A binder for this site on a bacterial anti-sigma factor antagonist has to cover exposed leucine, isoleucine and phenylalanine side chains while accommodating the serines, threonines and charged residues among them. Burying nonpolar surface is favorable, but burying a polar group without a partner is costly.

Target sequence: MKITIENGKETVINLSGQLDTLTSIDLEKEITPILQGEAQTVVLNGAELTYISSAGLRLLLTLQKGMKSKGGSFRLKNIQNEIMEILNITGFSHILTIE

Starting antibody Fv: VH: EVQLVQSGAEVKKPGSSVKVSCKASGGTFSNYAFSWVRQAPGQGLEWMGVITNEITLINYAQKFQGRVTITADESTSTAYMELSSLRSEDTAVYYCARLDFWALFLLSWGQGTLVTVSS VL: NFMLTQPHSVSESPGKTVTISCTRSSGKRKLRYLQWYQQRPGSAPTTVIYEDKNRHSGVPDRFSGSIDSSSNSASLTISGLKTEDEADYYCQSLDFKHFIWVFGGGTKLTVL

Predicted structure:
Amino acid sequence: MKITIENGKETVINLSGQLDTLTSIDLEKEITPILQGEAQTVVLNGAELTYISSAGLRLLLTLQKGMKSKGGSFRLKNIQNEIMEILNITGFSHILTIE
Amino acid sequence: EVQLVQSGAEVKKPGSSVKVSCKASGGTFSNYAFSWVRQAPGQGLEWMGVITNEITLINYAQKFQGRVTITADESTSTAYMELSSLRSEDTAVYYCARLDFWALFLLSWGQGTLVTVSS
Amino acid sequence: NFMLTQPHSVSESPGKTVTISCTRSSGKRKLRYLQWYQQRPGSAPTTVIYEDKNRHSGVPDRFSGSIDSSSNSASLTISGLKTEDEADYYCQSLDFKHFIWVFGGGTKLTVL
């Protein structure tokens, strides 16, 4: 899996490939400084995200709660249909802001 | 570690109903979902339905639609499965299984509840 | 809806390796989020593999799970077979569109 962070007016996290149990460790390392830093708007781009594990789902919740706690915002964009099905079935579509 | 404890074995007559309970301990009920699975003697595992606590999503296998009702009581951390219009072919061990809120697999199984339907 | 097909039974000698297959019926969707359960006689099922390849806590390293996308099938591989591995094994996945749980028919593993 490839993780690309674009810093600017919004911090954009681009995920490519599979967010499985192992690669979720890598994503956790990348999001920790974002949550501790000054970023106020975080957007996760899932255009190339093809799989999400339960560990990956927990990281989405960590992003949501962490950004909210510092007065910022977190949203997802370009989520593929198969990933959206998982977010719907787990109830995450009611918690997360998805475009 | 979460443990699931089910109600005891039951003997029922055809045409009656049975309600099996499944009490979870060691976690919060609001973060979990419950699935019900049965196993007739000498047969495989057969999914009956699922309830998720955060969305109140309830879904039943088509075979049981109209006869099964799955409910949950968050205050007692207990899920229930009720099967009505019992027939002899409903004789089985009934299992509950608990899902992590954001996990899509069965992590913990209850001990099973034998329901015997005989005249 | 799709079906999961398993061989009815498999057998192998202690110390050897066995593979139990689980094949998704035809369709456009790839098999994913596949679980394996072990059920010893008279006991409730226990999780061996979850989310395709992850071993559940306490499961020995000699148990492994894999997905083969080309055949749209999954495999449970048990190396160094022990007599205690004799059990029924079930695969399970989800129809995510309809939120339906799909179990394979089960495979009886005999260790001789």

Residues are numbered sequentially along each chain, and the binder's are marked heavy or light. Every structure and binding outcome described here is computed, not measured. Each candidate is made from the parent sequence, the best design so far, and compared with it.

Problem 1. What do heavy L57→Y (CDR-H2), heavy W102→Y (CDR-H3) and light Y33→D (CDR-L1) do together?

Solution. Computed binding drops sharply, and the candidate cannot be placed reliably. In the parent sequence, heavy W102 covers target S54, L57, R58, L61 and F92, while heavy L57 grazes target I89. Light Y33 lies against target Y51, I52 and I86, hydrogen-bonding to the I52 backbone. Aspartate probably suits that nonpolar setting poorly, though no mutation is isolated.

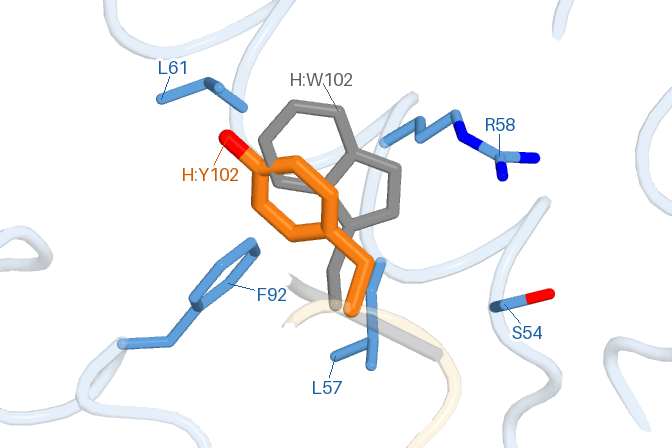
Heavy W102→Y overlaid on the earlier pose, with the old side chain gray, the new orange, and target S54, L57, R58, L61 and F92 blue. Throughout, dashed lines are the polar contacts of just the one model drawn; the text follows the consensus of the predictions, so the two can differ.

Problem 2. How do heavy D100→Y (CDR-H3), light R32→N (CDR-L1) and light E51→W (CDR-L2) fare?

Solution. Predicted affinity is far lower, with no dependable pose. Heavy D100 has no regular partner, but light R32 hydrogen-bonds to the target E82 backbone and light E51 to target S54. Disrupting those bonds may explain the loss.

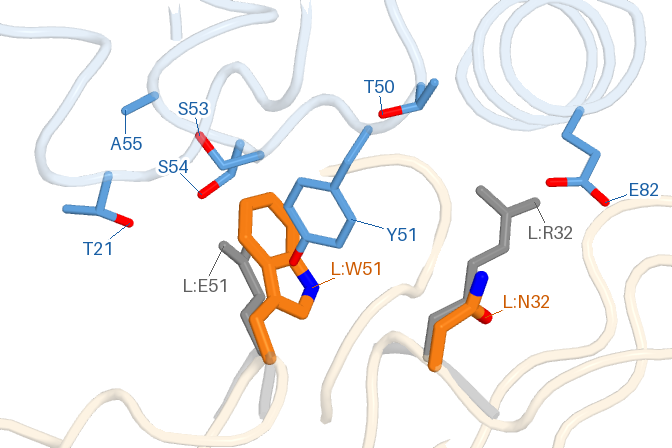
Light E51→W and R32→N overlaid on the earlier pose, with target Y51, S54 and E82.

Problem 3. What follows from light R29→K in CDR-L1?

Solution. Computed binding is about level, so arginine stays. Its salt bridge to target E85 dwindles to a glancing contact with lysine, suggesting that this pairing contributes little.

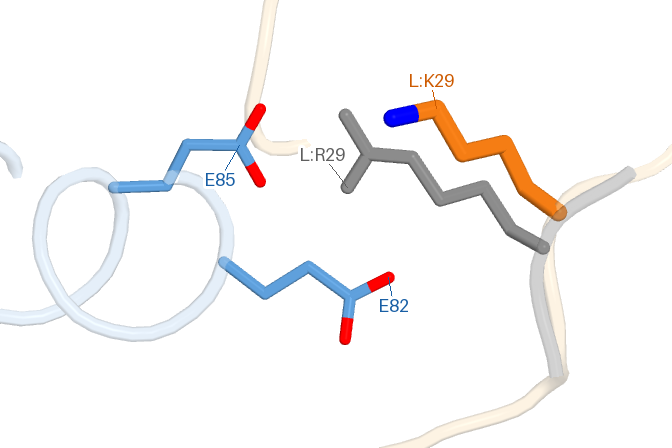
Light R29→K beside target E82 and E85.

Problem 4. What does heavy W102→F do alone?

Solution. The candidate is predicted to bind more tightly and becomes the parent sequence. Phenylalanine gives up target S54 but retains L57, R58, L61 and F92. The smaller ring may fit this largely hydrophobic patch more comfortably.

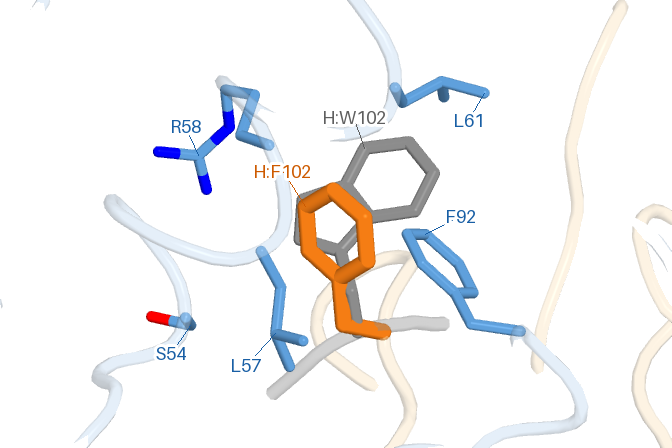
Heavy W102→F among target S54, L57, R58, L61 and F92.

Problem 5. How does binding respond to heavy T52→R (CDR-H2), heavy F101→I (CDR-H3) and light F99→K (CDR-L3)?

Solution. There is a predicted gain, and all three carry forward. Heavy R52 reaches target T90, where threonine has no steady contact, and light K99 adds target N88 to I89. Heavy 101 stays unengaged, while heavy L104 now rests on target I86, I89 and T90. Longer reach plausibly helps, but the credit cannot be divided.

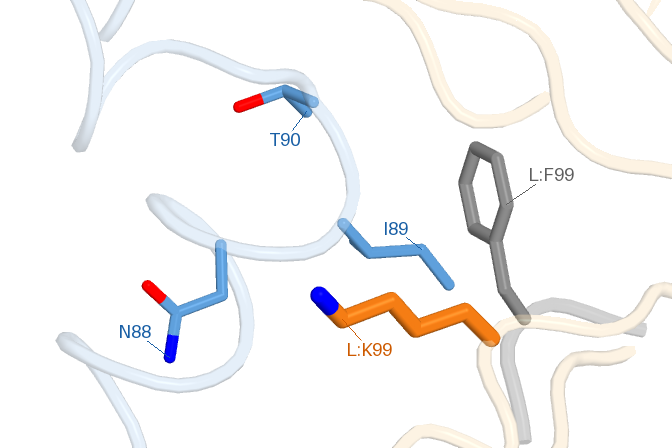
Light F99→K near target N88, I89 and T90.

Problem 6. What about heavy I101→L with light L94→I (CDR-L3)?

Solution. Predicted affinity hardly moves, and neither is kept. Heavy L101 just brushes target T90, while light 94 loosens against target I89. Contacts gained and lost elsewhere may cancel.

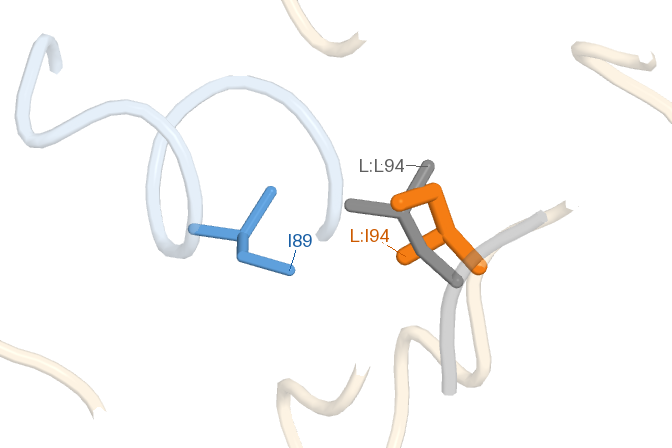
Light L94→I beside target I89.

Problem 7. What happens with heavy E54→G (CDR-H2), light R29→I and light Y33→N?

Solution. The predicted loss is large. Heavy 54 is unengaged either way. Light 29 loses target E85, light 33 loses target Y51, I86 and the I52 backbone bond, and heavy L104 loses its packing. Since light 29's salt bridge appears dispensable in candidate 3, removing the tyrosine is the likelier cause.

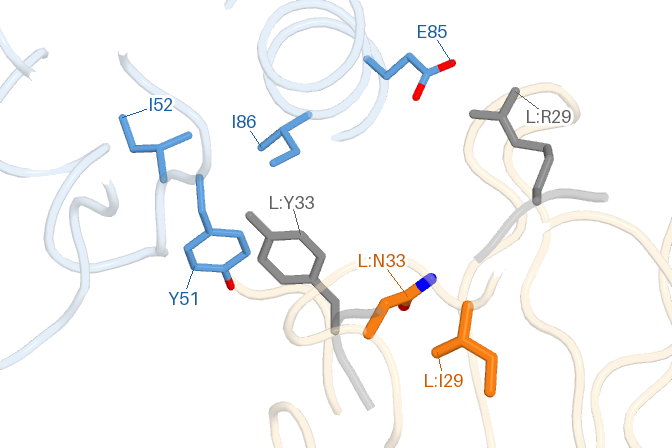
Light Y33→N and R29→I with target Y51, I52, E85 and I86.

Problem 8. How do heavy F102→L, light K99→L and light I100→L (CDR-L3) perform?

Solution. The candidate is predicted to bind more weakly. Heavy L102 still covers target L57, L61 and F92, adding R58, and both light positions keep their partners. Heavy L104 slips off target I89, but otherwise the contacts explain little.

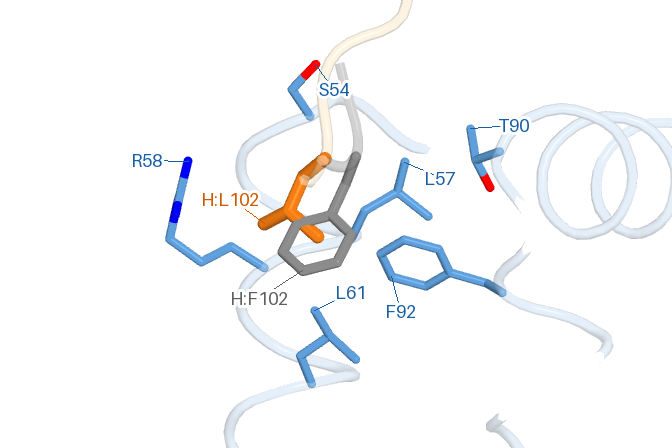
Heavy F102→L among target L57, R58, L61 and F92.

Problem 9. What results from light D52→M (CDR-L2) with light D95→N and F96→L (CDR-L3)?

Solution. Computed binding is essentially unchanged, and the parent sequence stands. Light L96 preserves phenylalanine's contacts with target E85, I86 and I89, while light 95 loses a marginal touch. Light M52 settles against target Y51, perhaps offsetting light R32's lost bonds to target E82 and E85.

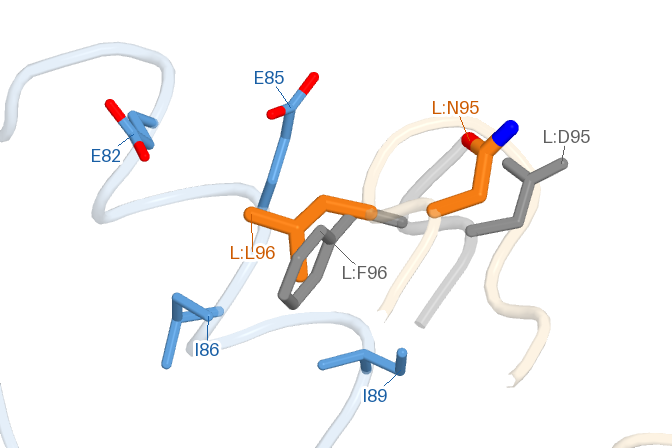
Light F96→L and D95→N near target E82, E85, I86 and I89.

Problem 10. What is the effect of heavy L57→F with heavy F102→Y?

Solution. Predicted affinity is higher, and both enter the parent sequence. Heavy F57 lies against target I89, T90, G91 and H94, which leucine only skims. Heavy Y102 keeps target L57 and F92, trading L61 for S54 and R58. Fuller coverage may explain the gain, though either mutation could be responsible. Tyrosine at heavy 102 now looks an unlikely culprit in candidate 1.

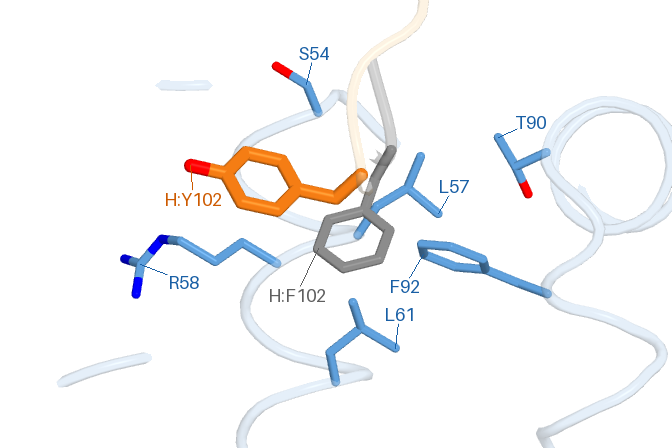
Heavy F102→Y among target S54, L57, R58, L61 and F92.

Problem 11. Where do light F96→Y and I100→D lead?

Solution. Predicted affinity stays similar, and neither is adopted. Tyrosine covers target E85, I86 and I89 as phenylalanine does. Light 100 only grazes target I89 before and after, which may be why it tolerates a charge.

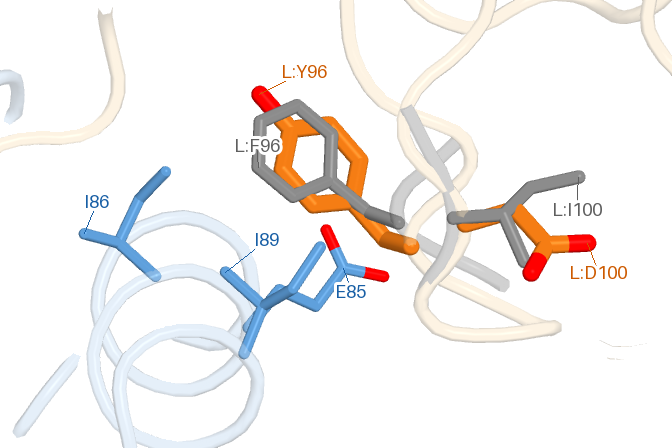
Light F96→Y and I100→D beside target E85, I86 and I89.

Problem 12. How do light E51→H, F96→N and K99→W fare?

Solution. Computed binding falls steeply, and the pose shifts. Light H51 loses glutamate's contact with target S53 and its hydrogen bonds to the S54 side chain and backbone. Light N96 leaves target I86, and heavy F57 leaves target I89 and T90. New hydrogen bonds, from light N96 to target E85 and light W99 to the target N88 and I89 backbone, apparently cannot compensate.

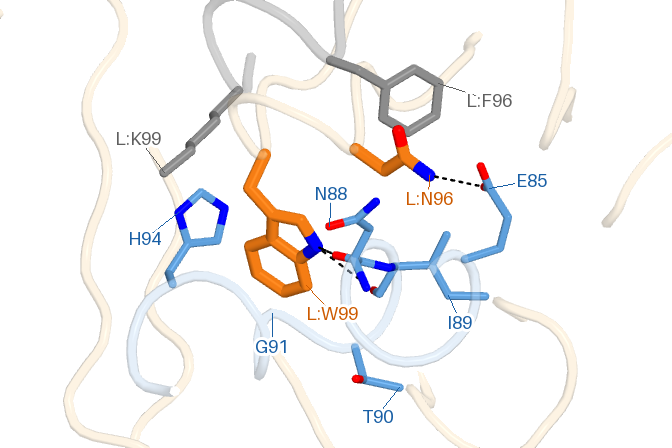
Light K99→W and F96→N near target E85, N88, I89 and T90, with the old binder overlaid on the new pose.

Problem 13. What do heavy L104→F (CDR-H3) and light E51→W do?

Solution. This candidate is predicted to bind far more weakly. Light W51 spreads over target I52, S53, S54, L57 and I86 but forfeits the S54 hydrogen bonds. Heavy F104 keeps target T90 and loses I86 and I89. Added bulk seems a poor substitute for matched polarity and shape.

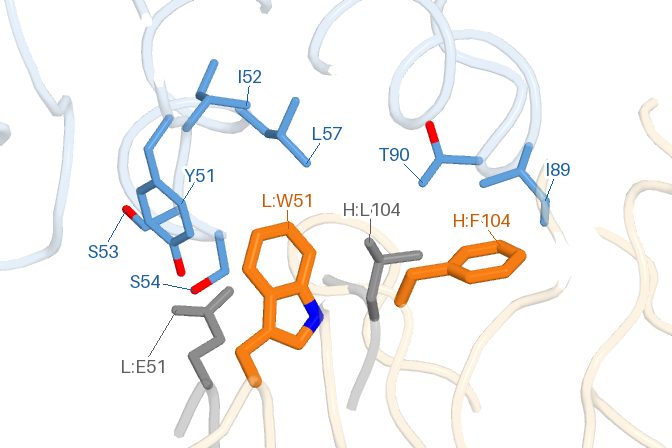
Light E51→W and heavy L104→F with target S53, S54, I89 and T90.

Problem 14. What follows from heavy A103→Q in CDR-H3?

Solution. Computed binding holds steady, so alanine remains. Glutamine meets target S54 more fully, but heavy F105 loses that same residue, possibly an even exchange.

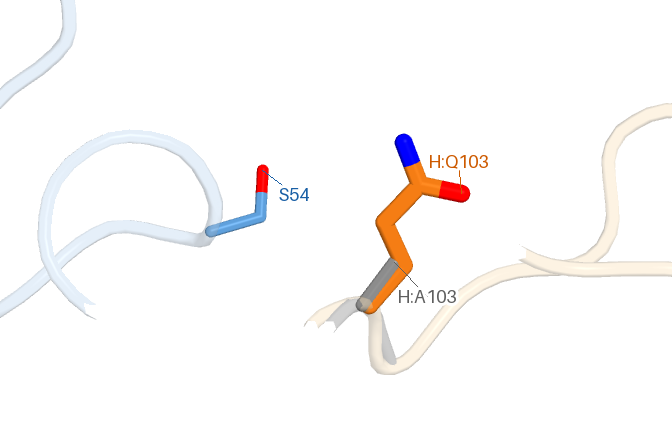
Heavy A103→Q beside target S54.

Problem 15. How does heavy N53→L in CDR-H2 perform?

Solution. Predicted affinity is about the same, and asparagine stays. Neither side chain engages the target steadily. New bonds from heavy R52 to the target T90 backbone and heavy E54 to target K65 bring no evident benefit.

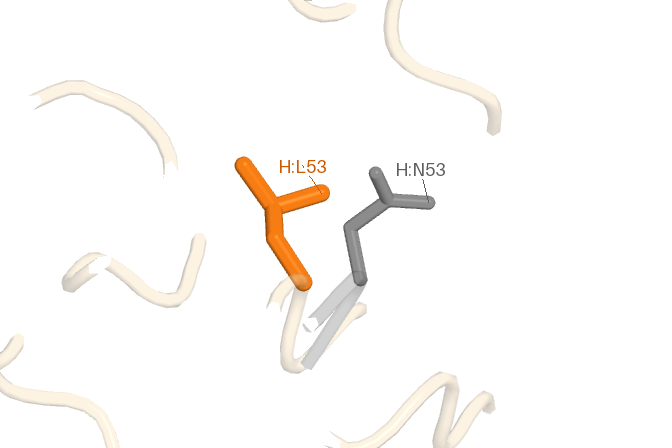
Heavy N53→L, with no target residue close enough to draw.

Problem 16. What happens with light R32→L, E51→R and D95→T?

Solution. There is a large predicted loss. Light L32 gives up the bonds to target E82 and E85, and light R51 leaves target S53 and S54 for Y51. Light 95 remains marginal. Candidate 9 sheds the same light R32 bonds without a net predicted cost, so suspicion falls mainly on the charge reversal at light 51.

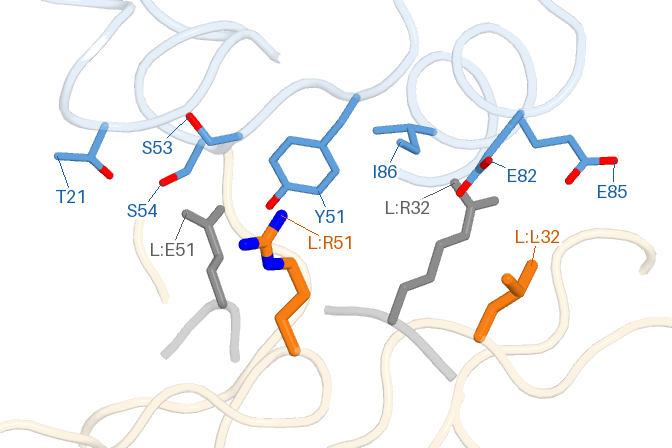
Light E51→R and R32→L with target Y51, S54, E82 and E85.

Problem 17. What is the effect of heavy R52→G with heavy F57→Y?

Solution. Computed binding goes down. Glycine cannot reach target T90, and heavy Y57 retains only target G91, losing I89, T90 and H94. Heavy L104 also leaves target I89. Thinner coverage of this stretch is the probable cause, though the mutations' shares are unknown.

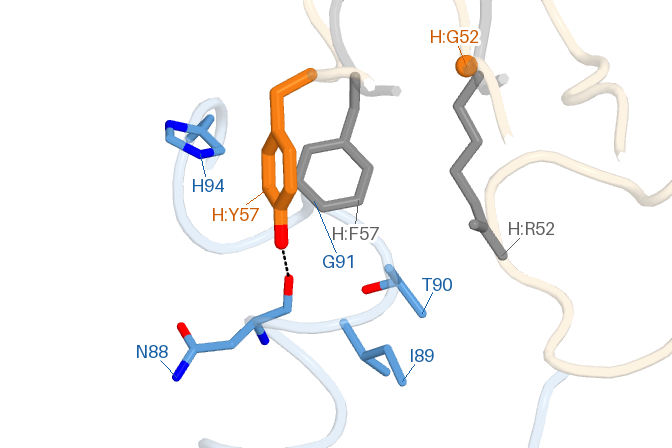
Heavy F57→Y and R52→G near target I89, T90, G91 and H94.

The best design overall is candidate 10, predicted to bind far more tightly than the start. It carries heavy T52→R, L57→F, F101→I and W102→Y, plus light F99→K.

Final sequence: VH: EVQLVQSGAEVKKPGSSVKVSCKASGGTFSNYAFSWVRQAPGQGLEWMGVIRNEITFINYAQKFQGRVTITADESTSTAYMELSSLRSEDTAVYYCARLDIYALFLLSWGQGTLVTVSS VL: NFMLTQPHSVSESPGKTVTISCTRSSGKRKLRYLQWYQQRPGSAPTTVIYEDKNRHSGVPDRFSGSIDSSSNSASLTISGLKTEDEADYYCQSLDFKHKIWVFGGGTKLTVL

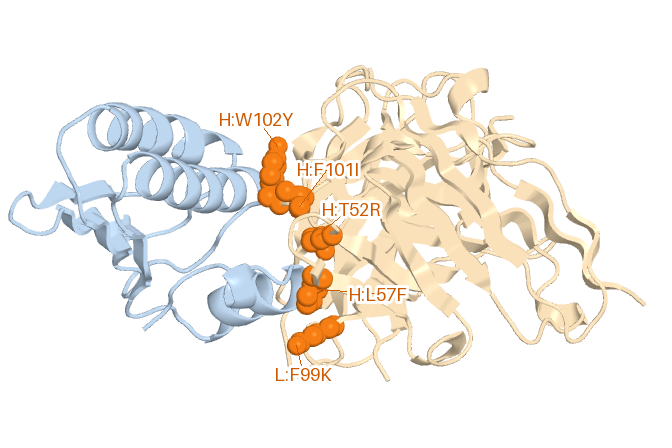
The final complex, with the target pale blue, the binder pale orange and side chains that differ from the start as orange spheres.

The predictions favor well-fitted nonpolar coverage anchored by specific hydrogen bonds. Target L57 and F92 suit phenylalanine or tyrosine at heavy 102, where tryptophan to phenylalanine is the only isolated gain. The target stretch from I86 to H94 is well covered by heavy F57 and L104, with long side chains at heavy R52 and light K99. Light 96 accepts phenylalanine, tyrosine or leucine.

The predictions also favor keeping light Y33, whose ring and hydroxyl serve target Y51, I52 and I86, and light E51, which accepts hydrogen bonds from target S54. Every candidate replacing either shows a large predicted loss, although always alongside other mutations. They argue against small polar residues at light 33, aromatic or positive ones at light 51, and uncovering target I89 and T90. Salt bridges to target E85 appear to matter less, and extra contacts alone do not guarantee higher predicted affinity.